Minibinder design against apolipoprotein D

This site on apolipoprotein D from Endopterygota is mostly hydrophobic, built from phenylalanine, leucine and proline side chains with few polar groups to steer a partner. A binder has to cover that greasy surface in a definite orientation.

Target sequence: MIWLYLGFFLVGSAVAQVPFLGGCPKVETMPNFNTQKYLGEWYEAERYFAFFEFGGKCVTATYQANDNGTVSVVNRQISSLSGVASSIKGFAAQKSPERSKLSVVFPSLPVHFDAPYWILDTDYTSYAVVWSCNDFGLFSTRNAWILTREQHPAVATVEKAYQVLDKNQISRAFFVRTDQKNCPQQSQSTTESSESNQIS

The starting design is a 75-residue minibinder that meets the site mainly through its first two helices.

Starting sequence: DDEELLIEMAFQFIKQIAEQLREKDPDGEISFELFRELLKVALRQHDPDAGDDEEKFEAFARKQYKEFQAELRAQ

A model of the two together, with the target as the first chain:
Amino acid sequence: MIWLYLGFFLVGSAVAQVPFLGGCPKVETMPNFNTQKYLGEWYEAERYFAFFEFGGKCVTATYQANDNGTVSVVNRQISSLSGVASSIKGFAAQKSPERSKLSVVFPSLPVHFDAPYWILDTDYTSYAVVWSCNDFGLFSTRNAWILTREQHPAVATVEKAYQVLDKNQISRAFFVRTDQKNCPQQSQSTTESSESNQIS
Amino acid sequence: DDEELLIEMAFQFIKQIAEQLREKDPDGEISFELFRELLKVALRQHDPDAGDDEEKFEAFARKQYKEFQAELRAQ
């Protein structure tokens, strides 16, 4: 229980961060990224291991365009420890001319720091590989995700994502598979998900 | 209480770097400079103003560095 509380408190920055010796490695981000094609729902297939993460299951991200040119972000998960569904809302914006390099902010969190969201590659219809790194000179903090359009992607889909990691020399050893089994239907962000037996 | 908890969490964050150093050099130790910067980043995840007073933070970090090294040697 204490780690649930601690991890939640530390992940208040919305991006679990893993420290590594040395600065951020060079990566090749996707050219000609089309934000409109990227919108909609993504399932988290795999993520970098992070000590501060609660080990969420049924993790999803939903992206929609805002009128002001930013992208709304709704991340949902179910706690593997408590079984409680939770969601957090934020927005993503481009901080540079490179359209595949975004930054994500979650205003409801008590701390606020740069959360890079760099799309390394996506075909928009099956997979995406996302990278996040903050450079502090002597060390860096890193995260990575494999996102898929299908909750249970084909092996070939995940293998395309692995090829993107290999091209960028990102070790697959730090990835853990996200549990997407026995997920309730996510019609809304409340605890009334698939249980539907909430007393009223 | 909350400060002790944050320091324990910061130590776990920094231990990940200590383990990476030991993989490359079993006798390798985190320098004070590296420890201080890691401590600042770890604490700023909770308190964005952590480390802004450099003189006070330097003294605090030196105290924490001694405790951190003692924990590692006790393992």
């Amino acid at each position: 229980m204490i780690w649930l509380y601690l991890g939640f408190f530390l992940v208040g920055s919305a991006v679990a961060q893993v420290p590594f010796l040395g600065g951020c490695p060079k990566v090749e981000t996707m050219p000609n990224f089309n934000t409109q094609k990227y919108l909609g729902e993504w399932y988290e297939a795999e993520r970098y291991f992070a000590f501060f993460e609660f080990g969420g299951k049924c993790v999803t991200a939903t992206y929609q365009a805002n009128d002001n040119g930013t992208v709304s972000v709704v991340n949902r998960q179910i706690s593997s420890l408590s079984g409680v569904a939770s969601s957090i809302k934020g927005f993503a914006a481009q901080k540079s001319p490179e359209r595949s390099k975004l930054s994500v902010v979650f205003p409801s969190l008590p701390v606020h720091f740069d959360a890079p969201y760099w799309i390394l590659d996506t075909d928009y219809t099956s997979y995406a590989v996302v990278w996040s790194c903050n450079d502090f000179g002597l060390f860096s903090t890193r995260n990575a995700w494999i996102l898929t359009r299908e909750q249970h992607p084909a092996v070939a889909t995940v293998e395309k994502a692995y090829q993107v990691l290999d091209k960028n020399q990102i070790s697959r050893a730090f990835f853990v598979r996200t549990d997407q089994k026995n997920c309730p239907q996510q019609s809304q962000s409340t605890t009334e998900s698939s249980e539907s037996n909430q007393i009223s | 209480d909350d400060e002790e908890l944050l320091i324990e969490m910061a130590f776990q964050f920094i231990k990940q770097i200590a383990e990476q150093l030991r993989e490359k050099d079993p006798d390798g130790e985190i320098s004070f400079e590296l420890f201080r910067e890691l401590l600042k980043v770890a604490l700023r995840q909770h308190d964005p103003d952590a480390g802004d007073d450099e003189e006070k933070f330097e003294a605090f970090a030196r105290k924490q560095y001694k405790e951190f090294q003692a924990e590692l040697r006790a393992q």

All structures and binding outcomes here are computed, not measured. Each mutant is made from, and compared with, the best design so far, called the template. Residues belong to the binder unless marked as the target's.

1. The mutant p.Leu38Trp/p.Gln45Glu alters helix 2, where Leu38 rests on target Phe139 and Gln45 grazes target Val111. For predicted binding, the pair is strongly detrimental. No reliable complex emerges. The indole may be too bulky, or the new charge unwelcome near a nonpolar surface.

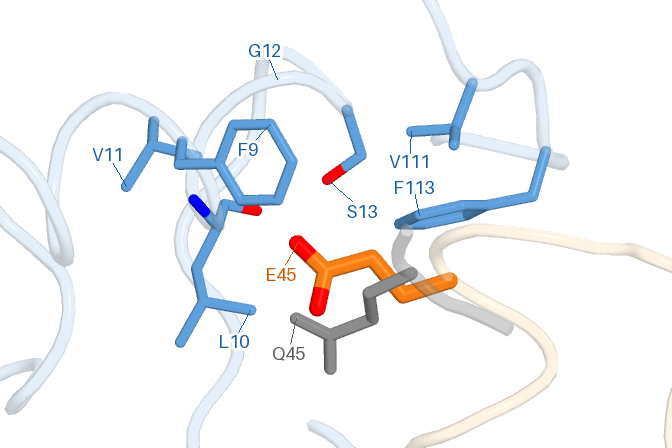
The p.Gln45Glu mutation is overlaid on the template's pose near target Ser13, Val111 and Phe113, with the old side chain gray, the new one orange and target residues blue. In every panel, a dashed line is a polar contact in that particular model; the text goes by what most predictions agree on, which may be fewer bonds.

2. In p.Gln16Met/p.Leu38Phe, the original residues lie against target Pro19 and Phe139, respectively. This combination seems to hurt predicted binding badly. The binder has no dependable placement. An aromatic at 38 is again involved, which suggests limited room there, though Met16 may contribute.

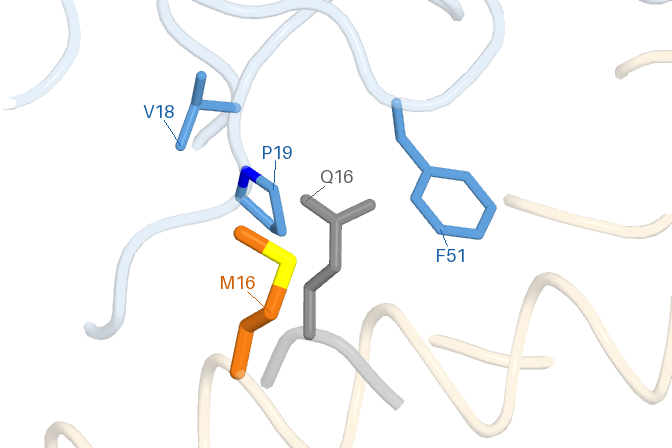
The p.Gln16Met mutation is shown with target Val18, Pro19 and Phe51.

3. The mutant p.Asp2Glu/p.Glu37Gln replaces Asp2, which has no lasting target contact, and Glu37, which brushes target Phe139. It strengthens the predicted interaction and becomes the template. Glu2 reaches target Ile2, while Gln37 skims target Phe136, Leu138 and Phe139. Longer reach could help, as could removing a charge beside hydrophobic residues.

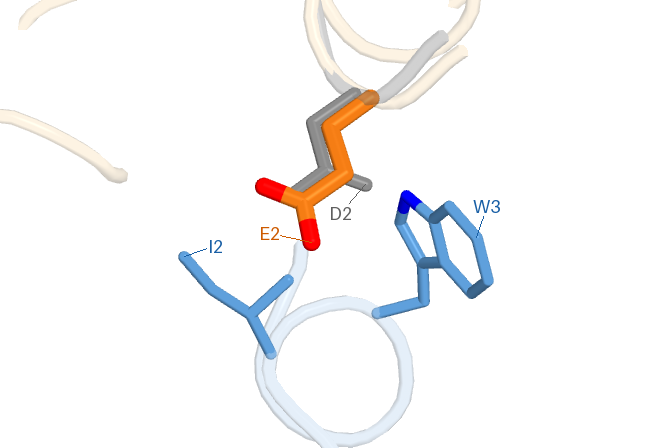
The p.Asp2Glu mutation is shown by target Ile2 and Trp3, with the old binder overlaid on the new pose.

4. With p.Glu2Phe/p.Leu38Phe, rings replace the residues contacting target Ile2 and Phe139. The computed result is a large loss relative to the template. The binding arrangement becomes uncertain. Aromatics at 38 have now fared poorly with different partner mutations, making that position the likely cause, although it is never changed alone.

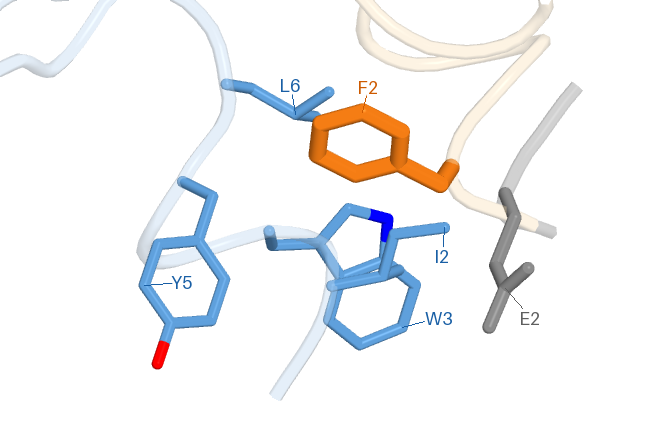
The p.Glu2Phe mutation is overlaid on the template's pose near target Ile2, Trp3, Tyr5 and Leu6.

5. In p.Glu8Met/p.Val41Ile, Glu8 starts at the edge of target Phe52 and Val41 against target Phe136 and Phe139. The pair is predicted to be highly detrimental. Met8 makes no persistent contact, and Ile41 keeps valine's partners. These small differences do not explain the size of the loss.

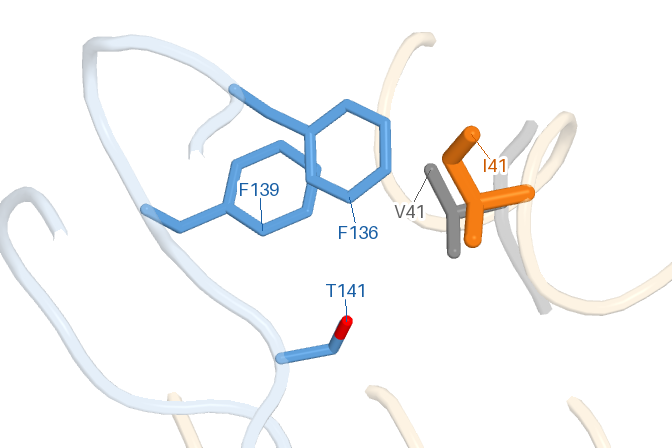
The p.Val41Ile mutation is shown with target Phe136, Phe139 and Thr141.

6. The mutant p.Met9Phe/p.His46Phe changes Met9, which lies on target Phe52, and His46, which just reaches target Tyr5. It seems binding-neutral in the prediction, and the template stays. Both rings meet target Leu6, and Phe9 also meets target Phe51 but leaves Phe52. The gained and lost contacts may cancel.

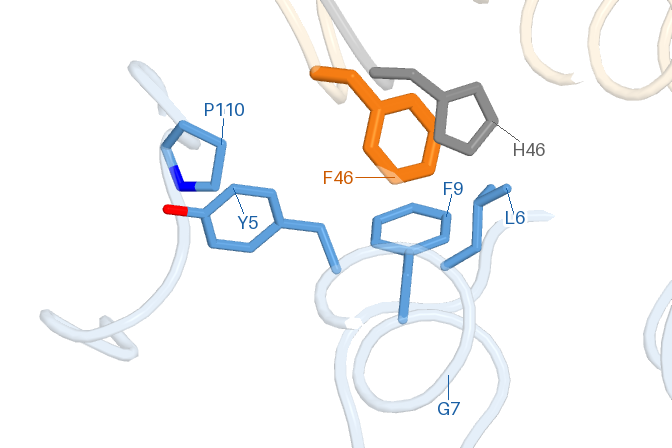
The p.His46Phe mutation is shown with target Tyr5, Leu6, Phe9 and Pro110.

7. In p.Val41Tyr/p.His46Phe, the same histidine is replaced along with the valine on target Phe136 and Phe139. The modelled interaction strengthens, and both mutations enter the template. Tyr41 keeps those partners and adds target Thr141. Phe46 now settles on target Phe52, and Phe13 engages target Phe51 and Phe52. The rings plausibly cover the aromatic surface more fully, but neither can be credited alone.

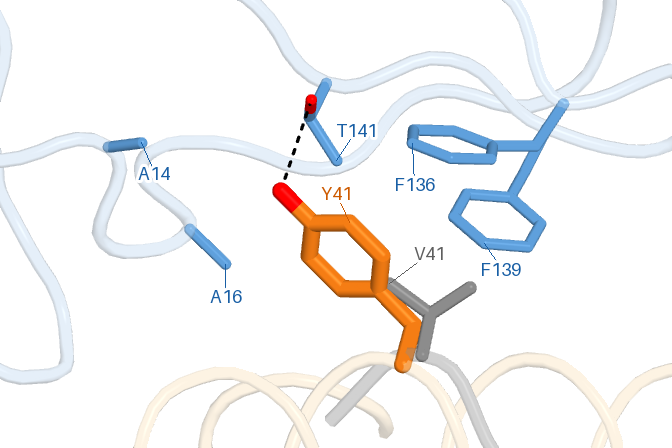
The p.Val41Tyr mutation is shown with target Ala16, Phe136, Phe139 and Thr141.

8. The mutant p.Leu21Val/p.Tyr41Phe shortens the residue touching target Leu21 and removes the hydroxyl from the ring on target Phe136, Phe139 and Thr141. Predicted binding is on a par with the template, which is retained. Both positions keep their partners, and Phe46 picks up target Ile2. In this background, the ring at 41 appears sufficient without its hydroxyl.

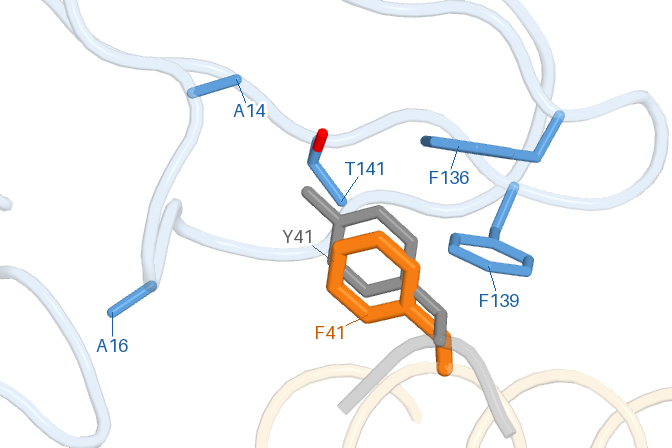
The p.Tyr41Phe mutation is shown with target Ala16, Phe136, Phe139 and Thr141.

9. In p.Ala10Ser/p.Gln37Glu, both original contacts are light: Ala10 with target Phe52, and Gln37 with target Phe136, Leu138 and Phe139. For predicted binding, the pair is neutral and is not adopted. Ser10 behaves like alanine, Glu37 grazes only target Phe139, and Glu33 gains target Leu138. Restoring the charge at 37 is tolerated, which weakens charge removal as the explanation for mutant 3.

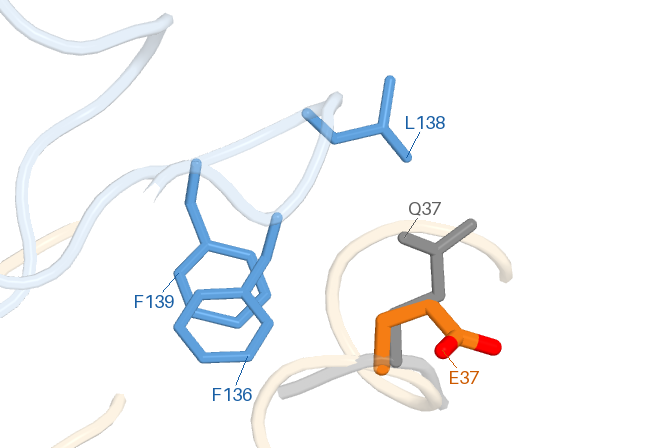
The p.Gln37Glu mutation is shown with target Phe136, Leu138 and Phe139.

10. The mutant p.Glu2Leu/p.Phe13Pro replaces Glu2, beside target Ile2, and Phe13, which sits among target Pro19, Phe51 and Phe52. It seems to hurt computed binding. Leu2 loses its contact. Pro13 keeps its neighbours, and Tyr41 gains a hydrogen bond to the backbone of target Gln17. However, Gln16 leaves target Pro19, and Gln20 loses both its hydrogen bond to that residue and its contact with target Phe20. Proline may distort helix 1.

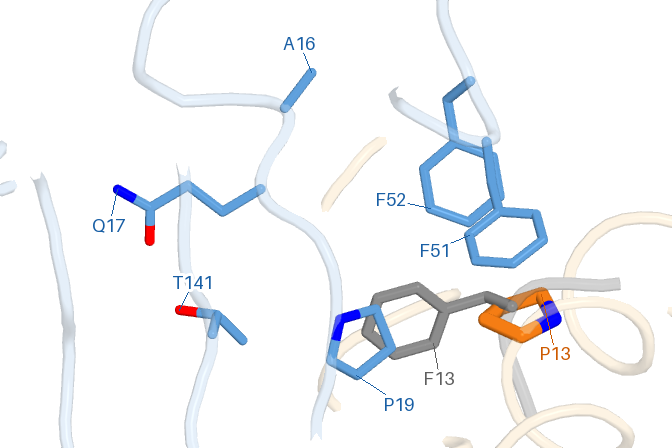
The p.Phe13Pro mutation is shown with target Gln17, Pro19, Phe51 and Phe52.

11. In p.Phe13Leu/p.Gln16Val, that phenylalanine changes together with the glutamine on target Pro19. The predicted interaction grows stronger, and this mutant becomes the template. Leu13 retains target Pro19, Phe51 and Phe52, Val16 contacts target Pro19 and Phe51, and Tyr41 hydrogen-bonds to the backbone of target Gln17. Compact aliphatic side chains may together fit these rings more snugly.

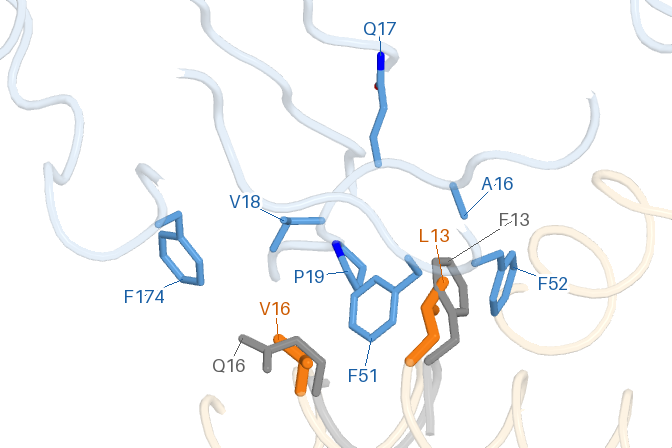
The p.Phe13Leu/p.Gln16Val mutations are shown with target Gln17, Pro19, Phe51 and Phe52.

12. The mutant p.Arg44Gln/p.Phe46Tyr changes Arg44, in faint contact with target Val111, and Phe46, on target Phe52. The result is a predicted loss relative to the template. Gln44 no longer holds any contact, while Tyr46 keeps target Phe52 and adds target Leu4. A hydroxyl may be costly in these nonpolar surroundings, or the arginine may matter more than its contact suggests.

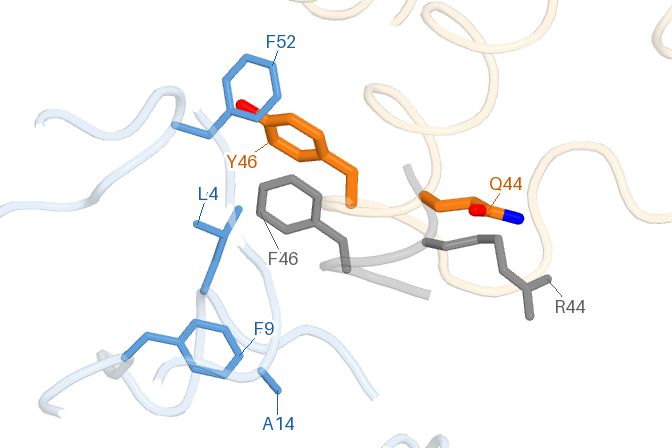
The p.Arg44Gln/p.Phe46Tyr mutations are shown with target Leu4, Phe9, Ala14 and Phe52.

13. In p.Gln20Trp/p.Tyr41Phe, both original residues bond to the target backbone. Gln20 bonds to target Pro19 and Leu21 while lying along target Phe20 and Leu21. Tyr41 bonds to target Gln17 amid target Ala16, Phe136, Phe139 and Thr141. For predicted binding, the pair is severely detrimental. No trustworthy pose is found. Tryptophan cannot reproduce glutamine's bonding and phenylalanine has no hydroxyl, so the polar anchors that orient the binder are probably lost.

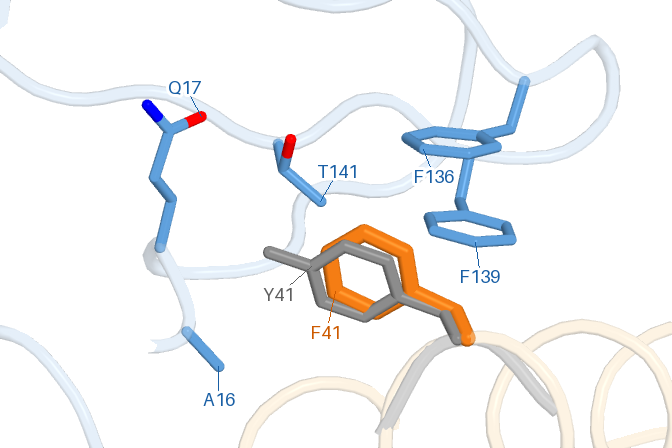
The p.Tyr41Phe mutation is overlaid on the template's pose near target Ala16, Gln17, Phe136 and Phe139.

14. The mutant p.Tyr41Phe/p.Gln45Lys removes the same hydroxyl and replaces Gln45, which now rests against target Ala16 and Phe52. It seems to hurt modelled binding greatly. Phe41 keeps target Phe136, Phe139 and Thr141 but loses target Ala16 and the bond to target Gln17, and Lys45 disengages. Phe41 is tolerated in mutant 8, whose template lacks that bond, so either the hydroxyl now matters or lysine suits this hydrophobic spot poorly.

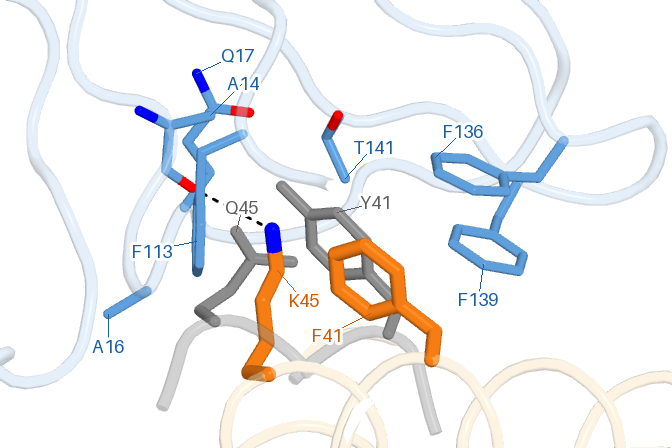
The p.Tyr41Phe/p.Gln45Lys mutations are shown with target Ala16, Gln17, Phe136 and Phe139.

15. In p.Ala42Leu/p.Phe46Leu, both original residues face target Phe52, the alanine only lightly. The predicted interaction weakens sharply. Leu46 stays on target Phe52 and Leu42 skims target Pro19, Phe51 and Phe52, but the binder shifts. Leu13 and Val16 come off target Pro19, and Gln20 loses its hydrogen bond there. Extra bulk at 42 may dislodge helix 1, though losing the ring at 46 could also contribute.

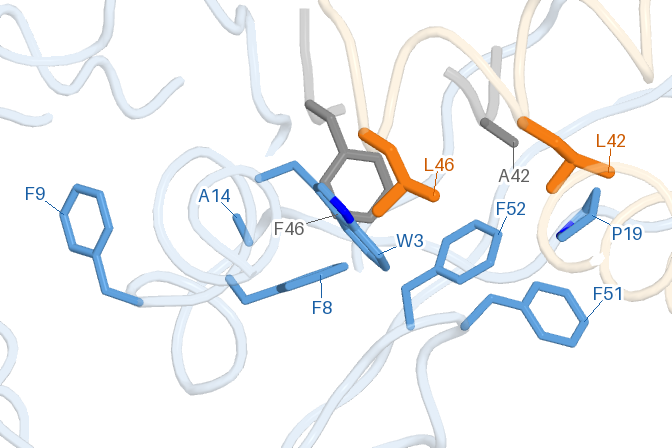
The p.Ala42Leu/p.Phe46Leu mutations are shown with target Pro19, Phe51 and Phe52.

16. The mutant p.Leu34Gln/p.Phe46Gln puts amides in place of Leu34, on target Leu138 and Phe139, and Phe46, on target Phe52. The computed result is a large loss against the template. The complex cannot be modelled with confidence, probably because polar side chains cover these hydrophobic patches poorly.

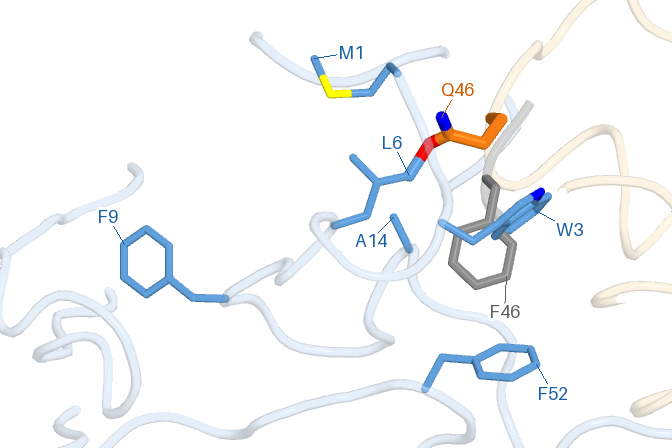
The p.Phe46Gln mutation is shown with target Trp3, Leu6, Phe9 and Phe52.

The best design is mutant 11, which carries p.Asp2Glu/p.Phe13Leu/p.Gln16Val/p.Glu37Gln/p.Val41Tyr/p.His46Phe. Its interface is confidently modelled, and its predicted binding is far better than that of the starting design.

Final sequence: DEEELLIEMAFQLIKVIAEQLREKDPDGEISFELFRQLLKYALRQFDPDAGDDEEKFEAFARKQYKEFQAELRAQ

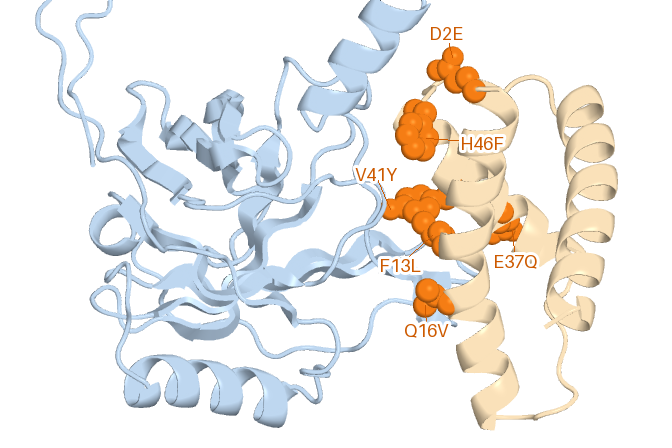
The final complex is shown with the target pale blue, the binder pale orange and side chains that differ from the start as orange spheres.

The predictions favor a close hydrophobic fit held in place by hydrogen bonds to the target backbone. On helix 1, Met9, Leu13, Val16, Ile17 and Leu21 supply nonpolar cover for target Pro19, Phe20, Leu21, Phe51 and Phe52, while Gln20 bonds to the backbone. On helix 2, the favored arrangement is leucines at 34 and 38 against target Phe139, and tyrosine at 41 spanning target Phe136, Phe139 and Thr141 while bonding to target Gln17. Neutral Gln45 and aromatic Phe46 meet target Phe52, and Pro48 in the following loop covers target Pro110 and Val111.

Because every mutant pairs its mutations, the warnings about single positions are inferences. The predictions argue against aromatics at 38, proline at 13, tryptophan at 20, bulk at 42, charge at 45, polar groups at 34 or 46, and removing the Tyr41 hydroxyl once it has a backbone partner.